The target is an anti-sigma factor antagonist from Spirochaetota.

Target sequence: MEYHIEERKDVIIIYCQERLDINSSWSLEEEVMEKIDKNFKYFVFEFTNTQYISSSGIRVIVSTHNKLKSRGGALYLANPSDSVRVILKLVELEGILNIVDSLETALNAINEKRK

Starting design, an antibody Fv (VH and VL): VH: DVQLQESGPSLVKPSQTLSLTCSVTGDSITDSSWSWIRKFPGNRLEYMGFVDEWGDTYYNPSLKSRISITRDTSKNQYYLDLNSVTTEDTATYYCANYRRYYWGQGTLVTVSA VL: DIVLTQSPATLSVTPGNSVSLSCRASQSVSKFLHWYQQKSHESPRLLIKYASELESGIPSRFSGSGSGTDFTLSINSVETEDFGMYFCQQSAIPSTTFGGGTKLEIK

Predicted structure:
Amino acid sequence: MEYHIEERKDVIIIYCQERLDINSSWSLEEEVMEKIDKNFKYFVFEFTNTQYISSSGIRVIVSTHNKLKSRGGALYLANPSDSVRVILKLVELEGILNIVDSLETALNAINEKRK
Amino acid sequence: DVQLQESGPSLVKPSQTLSLTCSVTGDSITDSSWSWIRKFPGNRLEYMGFVDEWGDTYYNPSLKSRISITRDTSKNQYYLDLNSVTTEDTATYYCANYRRYYWGQGTLVTVSA
Amino acid sequence: DIVLTQSPATLSVTPGNSVSLSCRASQSVSKFLHWYQQKSHESPRLLIKYASELESGIPSRFSGSGSGTDFTLSINSVETEDFGMYFCQQSAIPSTTFGGGTKLEIK
């Protein structure tokens, strides 16, 4: 099961699947690392279709957030569902992660960070 | 520069537990995933398993429940325990970071009576 | 498990000639296929990552291609230092596997 990935200039947009279970989280991390090796440092995880995130999915999100921050970049989480927001709140990450209500908001925030 | 170094016995008797240590320098073991890989006589490589950044493990099903991978973050080391070994476990054992960039030099372990 | 089949098992070549090594997966691994070189008494060395990306410090005579199930490692103008074993590895799923290897030897 492959991820839909869009590149807009220096921003990688990954459209996440309905479930971030152990296998899809593994695949997500492999996609992220391949792009980081190509020196991309701005990512958006598009969660419009995502209804569930496992502990493995949370770990990939946190790991990606930290890796990009250390490289002067950023990860944005766009369009999380109510169920995903509840999970992020329960694990105390909602205030730490860059969560936005639309892909356009994420892209605008990245543009402002580059200035 | 990340460096990995395997240590442990070179000879283990059948039915015993094979125990190896990987010492990591140049990176914290909490910042990556770390693997054990072995090479049999005849050059076949087998991925044995890994321990991730949070201490969770994945094991190759072919090793069933004989394998345990653990770590000690205060010593920056991770470990392999392989129980109930047979002569078929004779191999060169490597530690490696999961991202495929760094490998230890390998240690030959012979299982023999 | 995803089985990786490498062919040929042994490849004899005169230095200066070019070669291609094959790796076939039993199911799609997308681009998550990596190539290693291992010389006698040395650790494996990563050559190609993600099917086609040359690892830093690896000579440009090495290249990789393929996606899905069929992958190729190419070596243009083989040098004497290139002789040894070559392995492919898939990372598409947590149960990562290696191919059986191809021995590159002097003709």

Everything below about structure or binding was computed, not measured, and any of it could be wrong.

Trial 1 made the VH substitution W54F in CDR-H2 (numbering runs sequentially along each chain). As a result, predicted affinity toward the target was gained, and W54F was carried forward. Trp54 had rested against the target's Arg59; Phe54 kept that contact and added the target's Ile58. Nearby, VH Glu53 picked up a salt bridge with Arg59 while VH Asp56 lost its own. A smaller aromatic ring probably fits better between the arginine and its greasy neighbor.

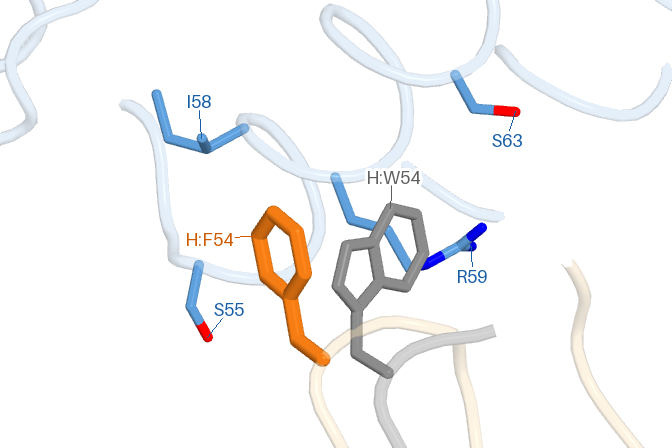
Close-up of VH W54F, with the old side chain in gray, the new one in orange and the target's Ser55, Ile58, Arg59 and Ser63 in blue. Here and below, any dashes link polar atoms that lie close in one sampled model; only those that persist from model to model count as bonds in the text.

Trial 2 combined two VL substitutions in CDR-L3, S91T and A92G. Upon these changes, the complex with the target was predicted to form less readily, so the incumbent stayed. Thr91 kept both of Ser91's hydrogen bonds, one from its backbone to the target's Trp26 and one to Glu30. Gly92 even gained a backbone hydrogen bond to Ser27, where Ala92 had made only marginal contact. The losses were elsewhere: VH Glu53 dropped its salt bridge with Arg59, and VH Tyr98 left Glu29. The local contacts don't explain the drop, and the two changes can't be separated.

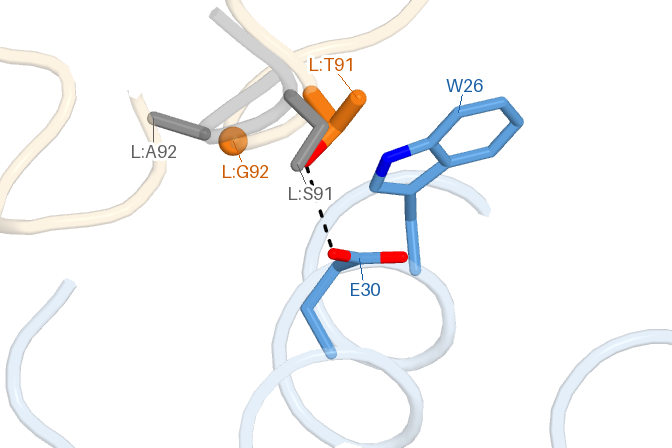
Close-up of VL S91T and A92G, with the target's Trp26 and Glu30.

Trial 3 changed a glutamate on each chain: VH E53D in CDR-H2 and VL E53T in CDR-L2. In silico, the pair should not alter affinity for the target appreciably, and the incumbent was kept. VH Glu53 had bridged Arg59 but sat near the like-charged Glu29; Asp53 held the bridge and added a hydrogen bond to Ser63. VL Glu53 had lain against the target's Lys38, close to the acidic Glu34 and Asp37, whereas Thr53 made only faint contact with Lys38. A gain on one chain may have offset a loss on the other, but this trial can't show that.

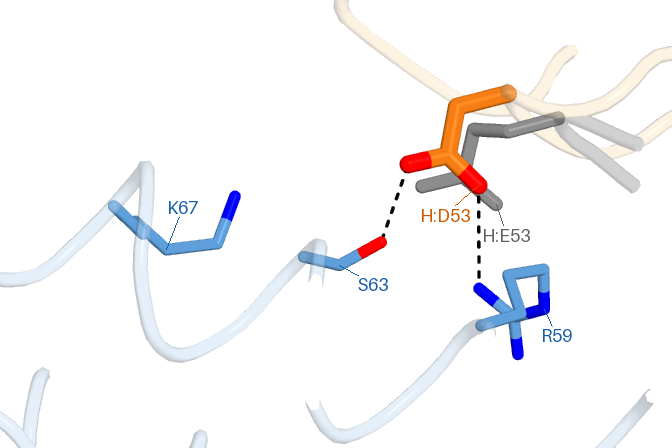
Close-up of VH E53D, with the target's Arg59, Ser63 and Lys67.

Trial 4 made the VL substitution I93W in CDR-L3. With it in place, predicted binding fell, and the incumbent stayed. Ile93 had only grazed the target's Trp26, and Trp93 did little more, brushing Asn23 and Trp26. VH Tyr98 also lost its contact with Glu29. The extra bulk apparently bought no solid packing in return.

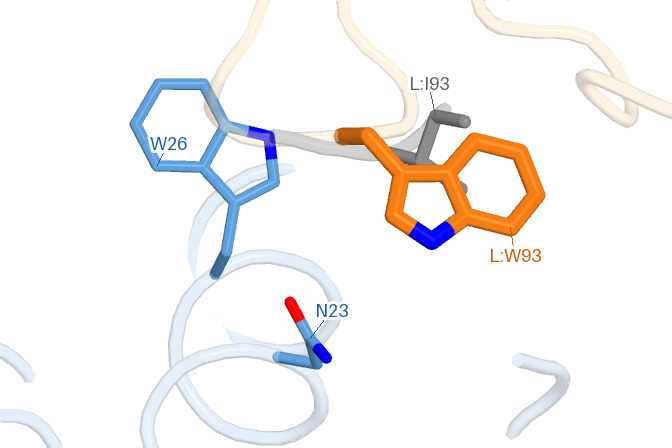
Close-up of VL I93W, with the target's Asn23 and Trp26.

Trial 5 paired two neighboring VH substitutions in CDR-H2, D52T and E53K. As a result, predicted affinity toward the target was lost by a wide margin, and the incumbent was retained. Asp52 and Glu53 had both formed salt bridges with the target's Arg59. With Thr52 and Lys53, the model could not place these residues reliably against the target. The likely reason is charge: one acid became neutral and the other became a base facing an arginine.

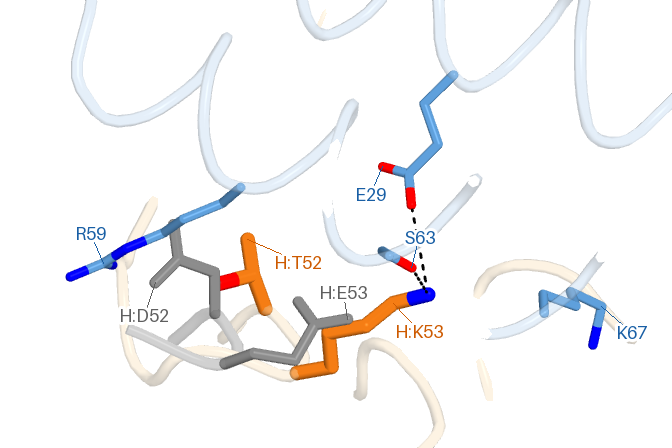
Close-up of VH D52T and E53K, with the target's Glu29, Arg59, Ser63 and Lys67.

Trial 6 made the VH substitution R99D in CDR-H3. Upon this change, the complex was predicted to form far less readily, and the incumbent stayed. Arg99 had bridged the target's Glu30 and lain against Met33. No dependable placement was found for Asp99, so its contacts can't be read. An acid here would face the target's own run of glutamates, Glu29 to Glu31, and repulsion is the natural suspect.

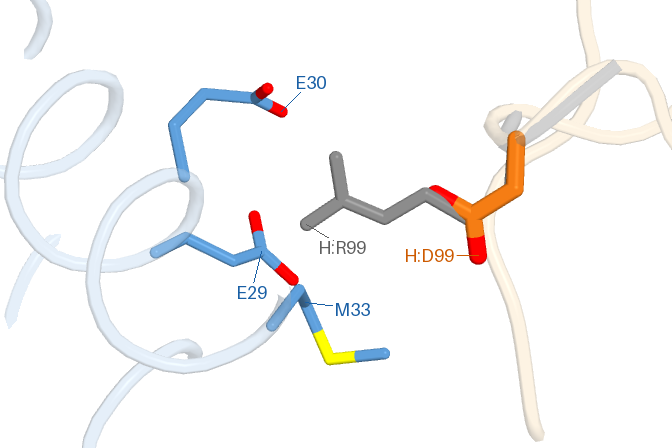
Close-up of VH R99D, the variant laid onto the earlier design's pose, with the target's Glu29, Glu30 and Met33.

Trial 7 joined VH F54I in CDR-H2 with VL Y50T in CDR-L2. In silico, the pair should lower affinity for the target severely, so the incumbent was kept. Ile54 still touched Arg59 but lost Ile58; Thr50 still touched Glu34 but lost Met33. VH Tyr101 also gave up its hydrogen bond to Asp37. Both changes replaced an aromatic ring with something smaller, which probably left less surface buried, though neither can be blamed alone.

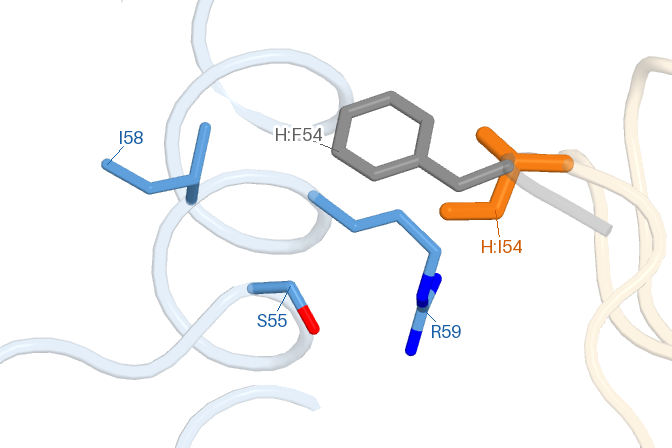
Close-up of VH F54I, with the target's Ser55, Ile58 and Arg59.

Trial 8 brought together three substitutions: VH Y98L in CDR-H3, VL Y50I in CDR-L2 and VL S91Y in CDR-L3. With all three in place, predicted binding fell steeply, and the incumbent stayed. Tyr98 had covered Trp26 and hydrogen-bonded to Glu29, Tyr50 had covered Met33 and Glu34, and Ser91 had hydrogen-bonded to Trp26 and Glu30. None of the replacements could be positioned with confidence. Leucine and isoleucine can't replace a tyrosine's polar group, and tyrosine is far bulkier than serine, but the trial doesn't say which change mattered most.

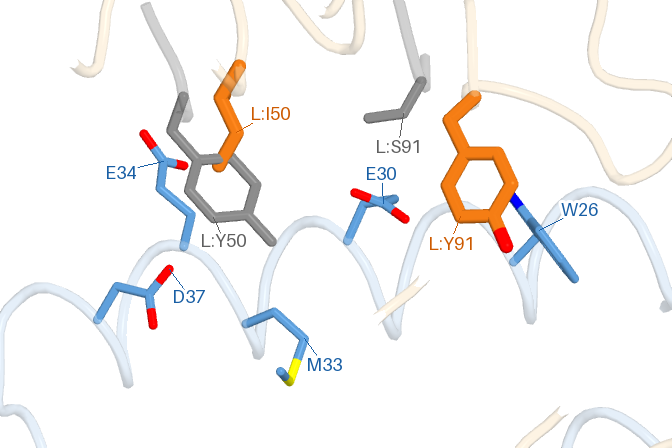
Close-up of VL S91Y and Y50I, with the target's Trp26, Glu30, Met33, Glu34 and Asp37.

Trial 9 combined VH E53D, VH Y98R and VL S30N, the last in CDR-L1. As a result, affinity toward the target was predicted to be gained, and all three were carried forward. Arg98 stayed against Trp26 and formed salt bridges with Glu29 and Glu30, despite sitting near the like-charged Arg59. Asp53 again bridged Arg59 and hydrogen-bonded to Ser63, while Asn30 only skimmed Tyr3. A base facing two glutamates is a plausible source of the gain, but the credit belongs to the set.

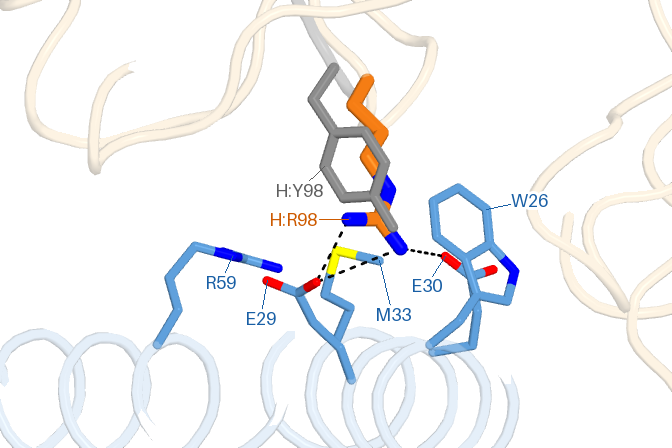
Close-up of VH Y98R, with the target's Trp26, Glu29, Glu30, Met33 and Arg59.

Trial 10 paired VH R99W in CDR-H3 with VL I93Q in CDR-L3. Upon these changes, the complex was predicted to form more readily, and both were carried forward. In the incumbent, Arg99 had touched Met33 and bridged Asp37; Trp99 instead spread over Glu29, Glu30 and Met33. Gln93 grazed Trp26 much as Ile93 had. VH Asp31 also gained a backbone hydrogen bond to Lys67. The broad aromatic surface over Met33 probably helped, though the pair was never split.

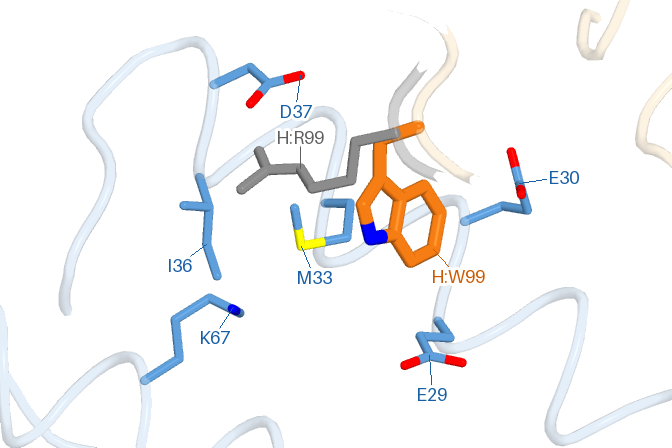
Close-up of VH R99W, with the target's Glu29, Glu30, Met33, Ile36, Asp37 and Lys67.

Trial 11 made the VH substitution D31V in CDR-H1. In silico, it should lower affinity for the target drastically, so the incumbent was kept. Asp31 had hydrogen-bonded to Lys67 through its backbone; Val31 made only slight contact with Asp37 and Arg71. VH Asp53 switched its salt bridge from Arg59 to Lys67. Losing a negative charge close to basic target residues may be the cause.

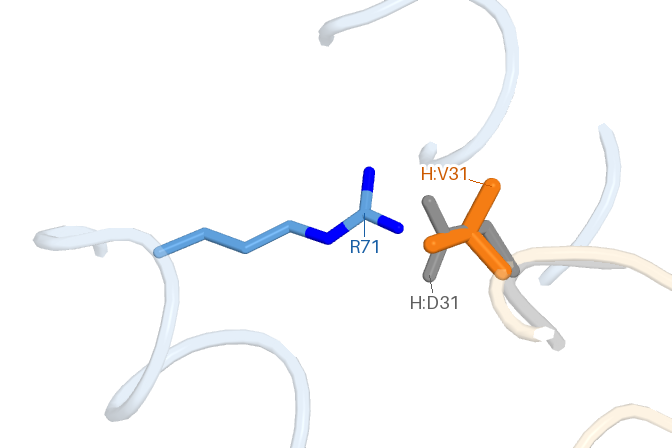
Close-up of VH D31V, the old binder laid onto the new pose, with the target's Arg71.

Trial 12 made the VH substitution T30A, also in CDR-H1. With it in place, predicted binding stayed about level, and the incumbent was kept. Neither Thr30 nor Ala30 held a lasting contact with the target, which fits the flat result. Asp31's backbone hydrogen bond to Lys67 disappeared here too, so that bond alone is unlikely to account for the D31V drop.

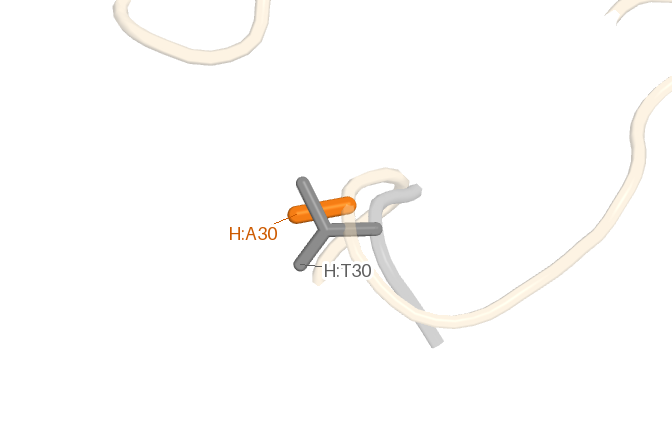
Close-up of VH T30A, where no target residue lies close enough to be drawn.

Trial 13 combined VH S32D and S33H in CDR-H1 with VL S95I in CDR-L3. As a result, predicted affinity toward the target was lost, and the incumbent stayed. None of the three original serines had a steady target contact. His33 gained a hydrogen bond to Arg59, while Asp32 and Ile95 gained nothing. Meanwhile VH Arg100 lost its salt bridge with Glu30, and VH Tyr101 its hydrogen bond to Asp37. Those losses fit the decline but don't identify the culprit.

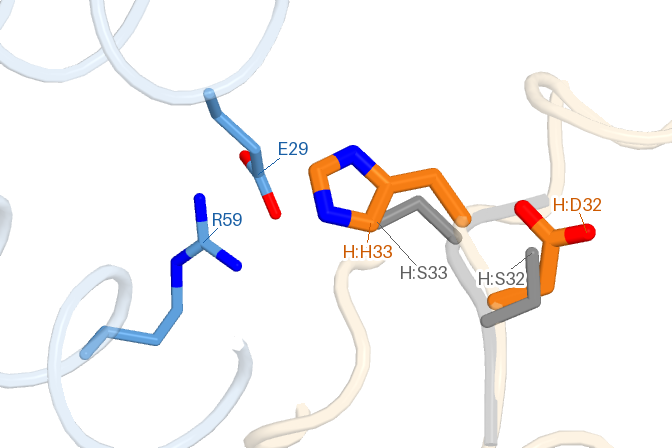
Close-up of VH S32D and S33H, with the target's Glu29 and Arg59.

Trial 14 repeated VH S33H and VL S95I without S32D. Upon this pair, the complex was still predicted to form less readily, and the incumbent stayed. S32D was therefore not needed for the decline. His33 again hydrogen-bonded to Arg59 and Ile95 again reached nothing, while VH Tyr101 lost its packing against Asp37. One new polar contact evidently did not compensate.

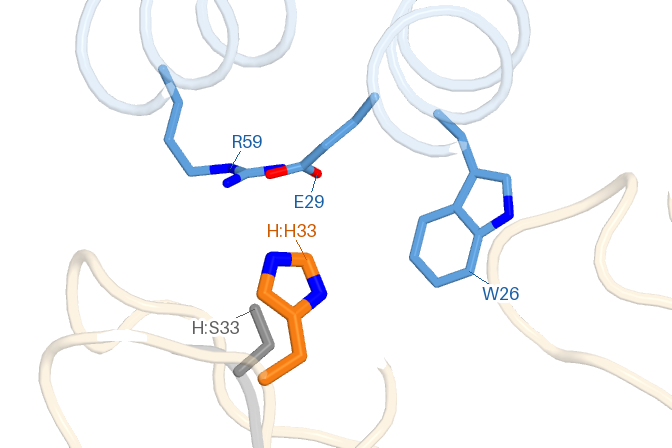
Close-up of VH S33H, with the target's Trp26, Glu29 and Arg59.

Trial 15 made the VH substitution R100K in CDR-H3. In silico, it should lower affinity for the target sharply, so the incumbent was kept. Arg100 had bridged Glu30; Lys100 held no steady contact. VH Asp52 also lost Arg59, which Asp56 took up instead. Since the charge was unchanged, charge alone evidently isn't enough here, and arginine's larger head group may be what matters.

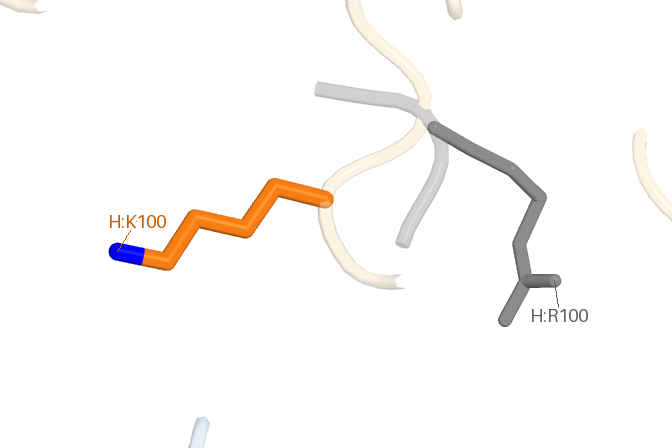
Close-up of VH R100K, the old binder laid onto the new pose, with no target residue close enough to be drawn.

The overall best was the design from trial 10, predicted to bind far better than the start. It carried VH E53D, W54F, Y98R and R99W, plus VL S30N and I93Q.

Final design: VH: DVQLQESGPSLVKPSQTLSLTCSVTGDSITDSSWSWIRKFPGNRLEYMGFVDDFGDTYYNPSLKSRISITRDTSKNQYYLDLNSVTTEDTATYYCANRWRYYWGQGTLVTVSA VL: DIVLTQSPATLSVTPGNSVSLSCRASQSVNKFLHWYQQKSHESPRLLIKYASELESGIPSRFSGSGSGTDFTLSINSVETEDFGMYFCQQSAQPSTTFGGGTKLEIK

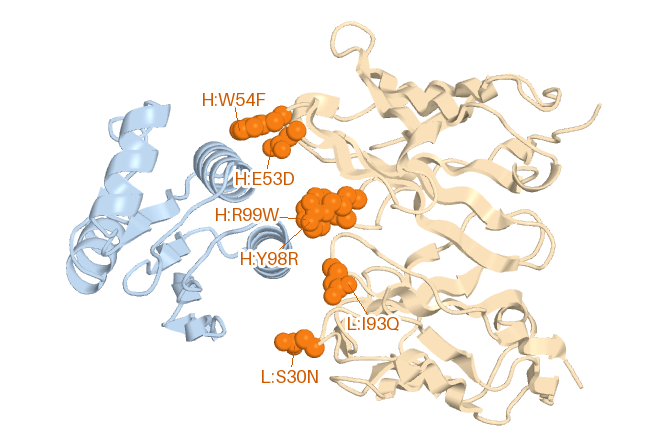
The whole final complex, with the target in pale blue, the binder in pale orange, and the side chains that differ from the start as orange spheres.

What this target wants, as far as the predictions go, is charge matched to two patches with aromatic surface between them. Around the target's Arg59, they favored acids at VH 52 and 53, with aspartate or glutamate both workable at 53, and phenylalanine at VH 54. Threonine and lysine at 52 and 53 did badly together. Asp31 in VH was also worth keeping.

Against the glutamates at 29 and 30, the predictions favored arginine at VH 98 and 100, and lysine did not substitute at 100. At VH 99, tryptophan over Met33 came with a gain, arginine was workable, and aspartate was strongly disfavored. The support for Arg98 and Trp99 comes from combined changes, so it is less certain.

In VL, Tyr50 and Ser91 looked best left alone, though their replacements were only tested in company. Position 93 didn't reward a bulky tryptophan. Phe50 in VH and Pro94 in VL, both resting on Trp26, were never varied, so their importance is only inferred. Above all, the predictions advise against placing acids by the glutamates or bases at VH 53 beside Arg59, and against trading away the aromatic rings at VH 54 and VL 50 without testing each change alone.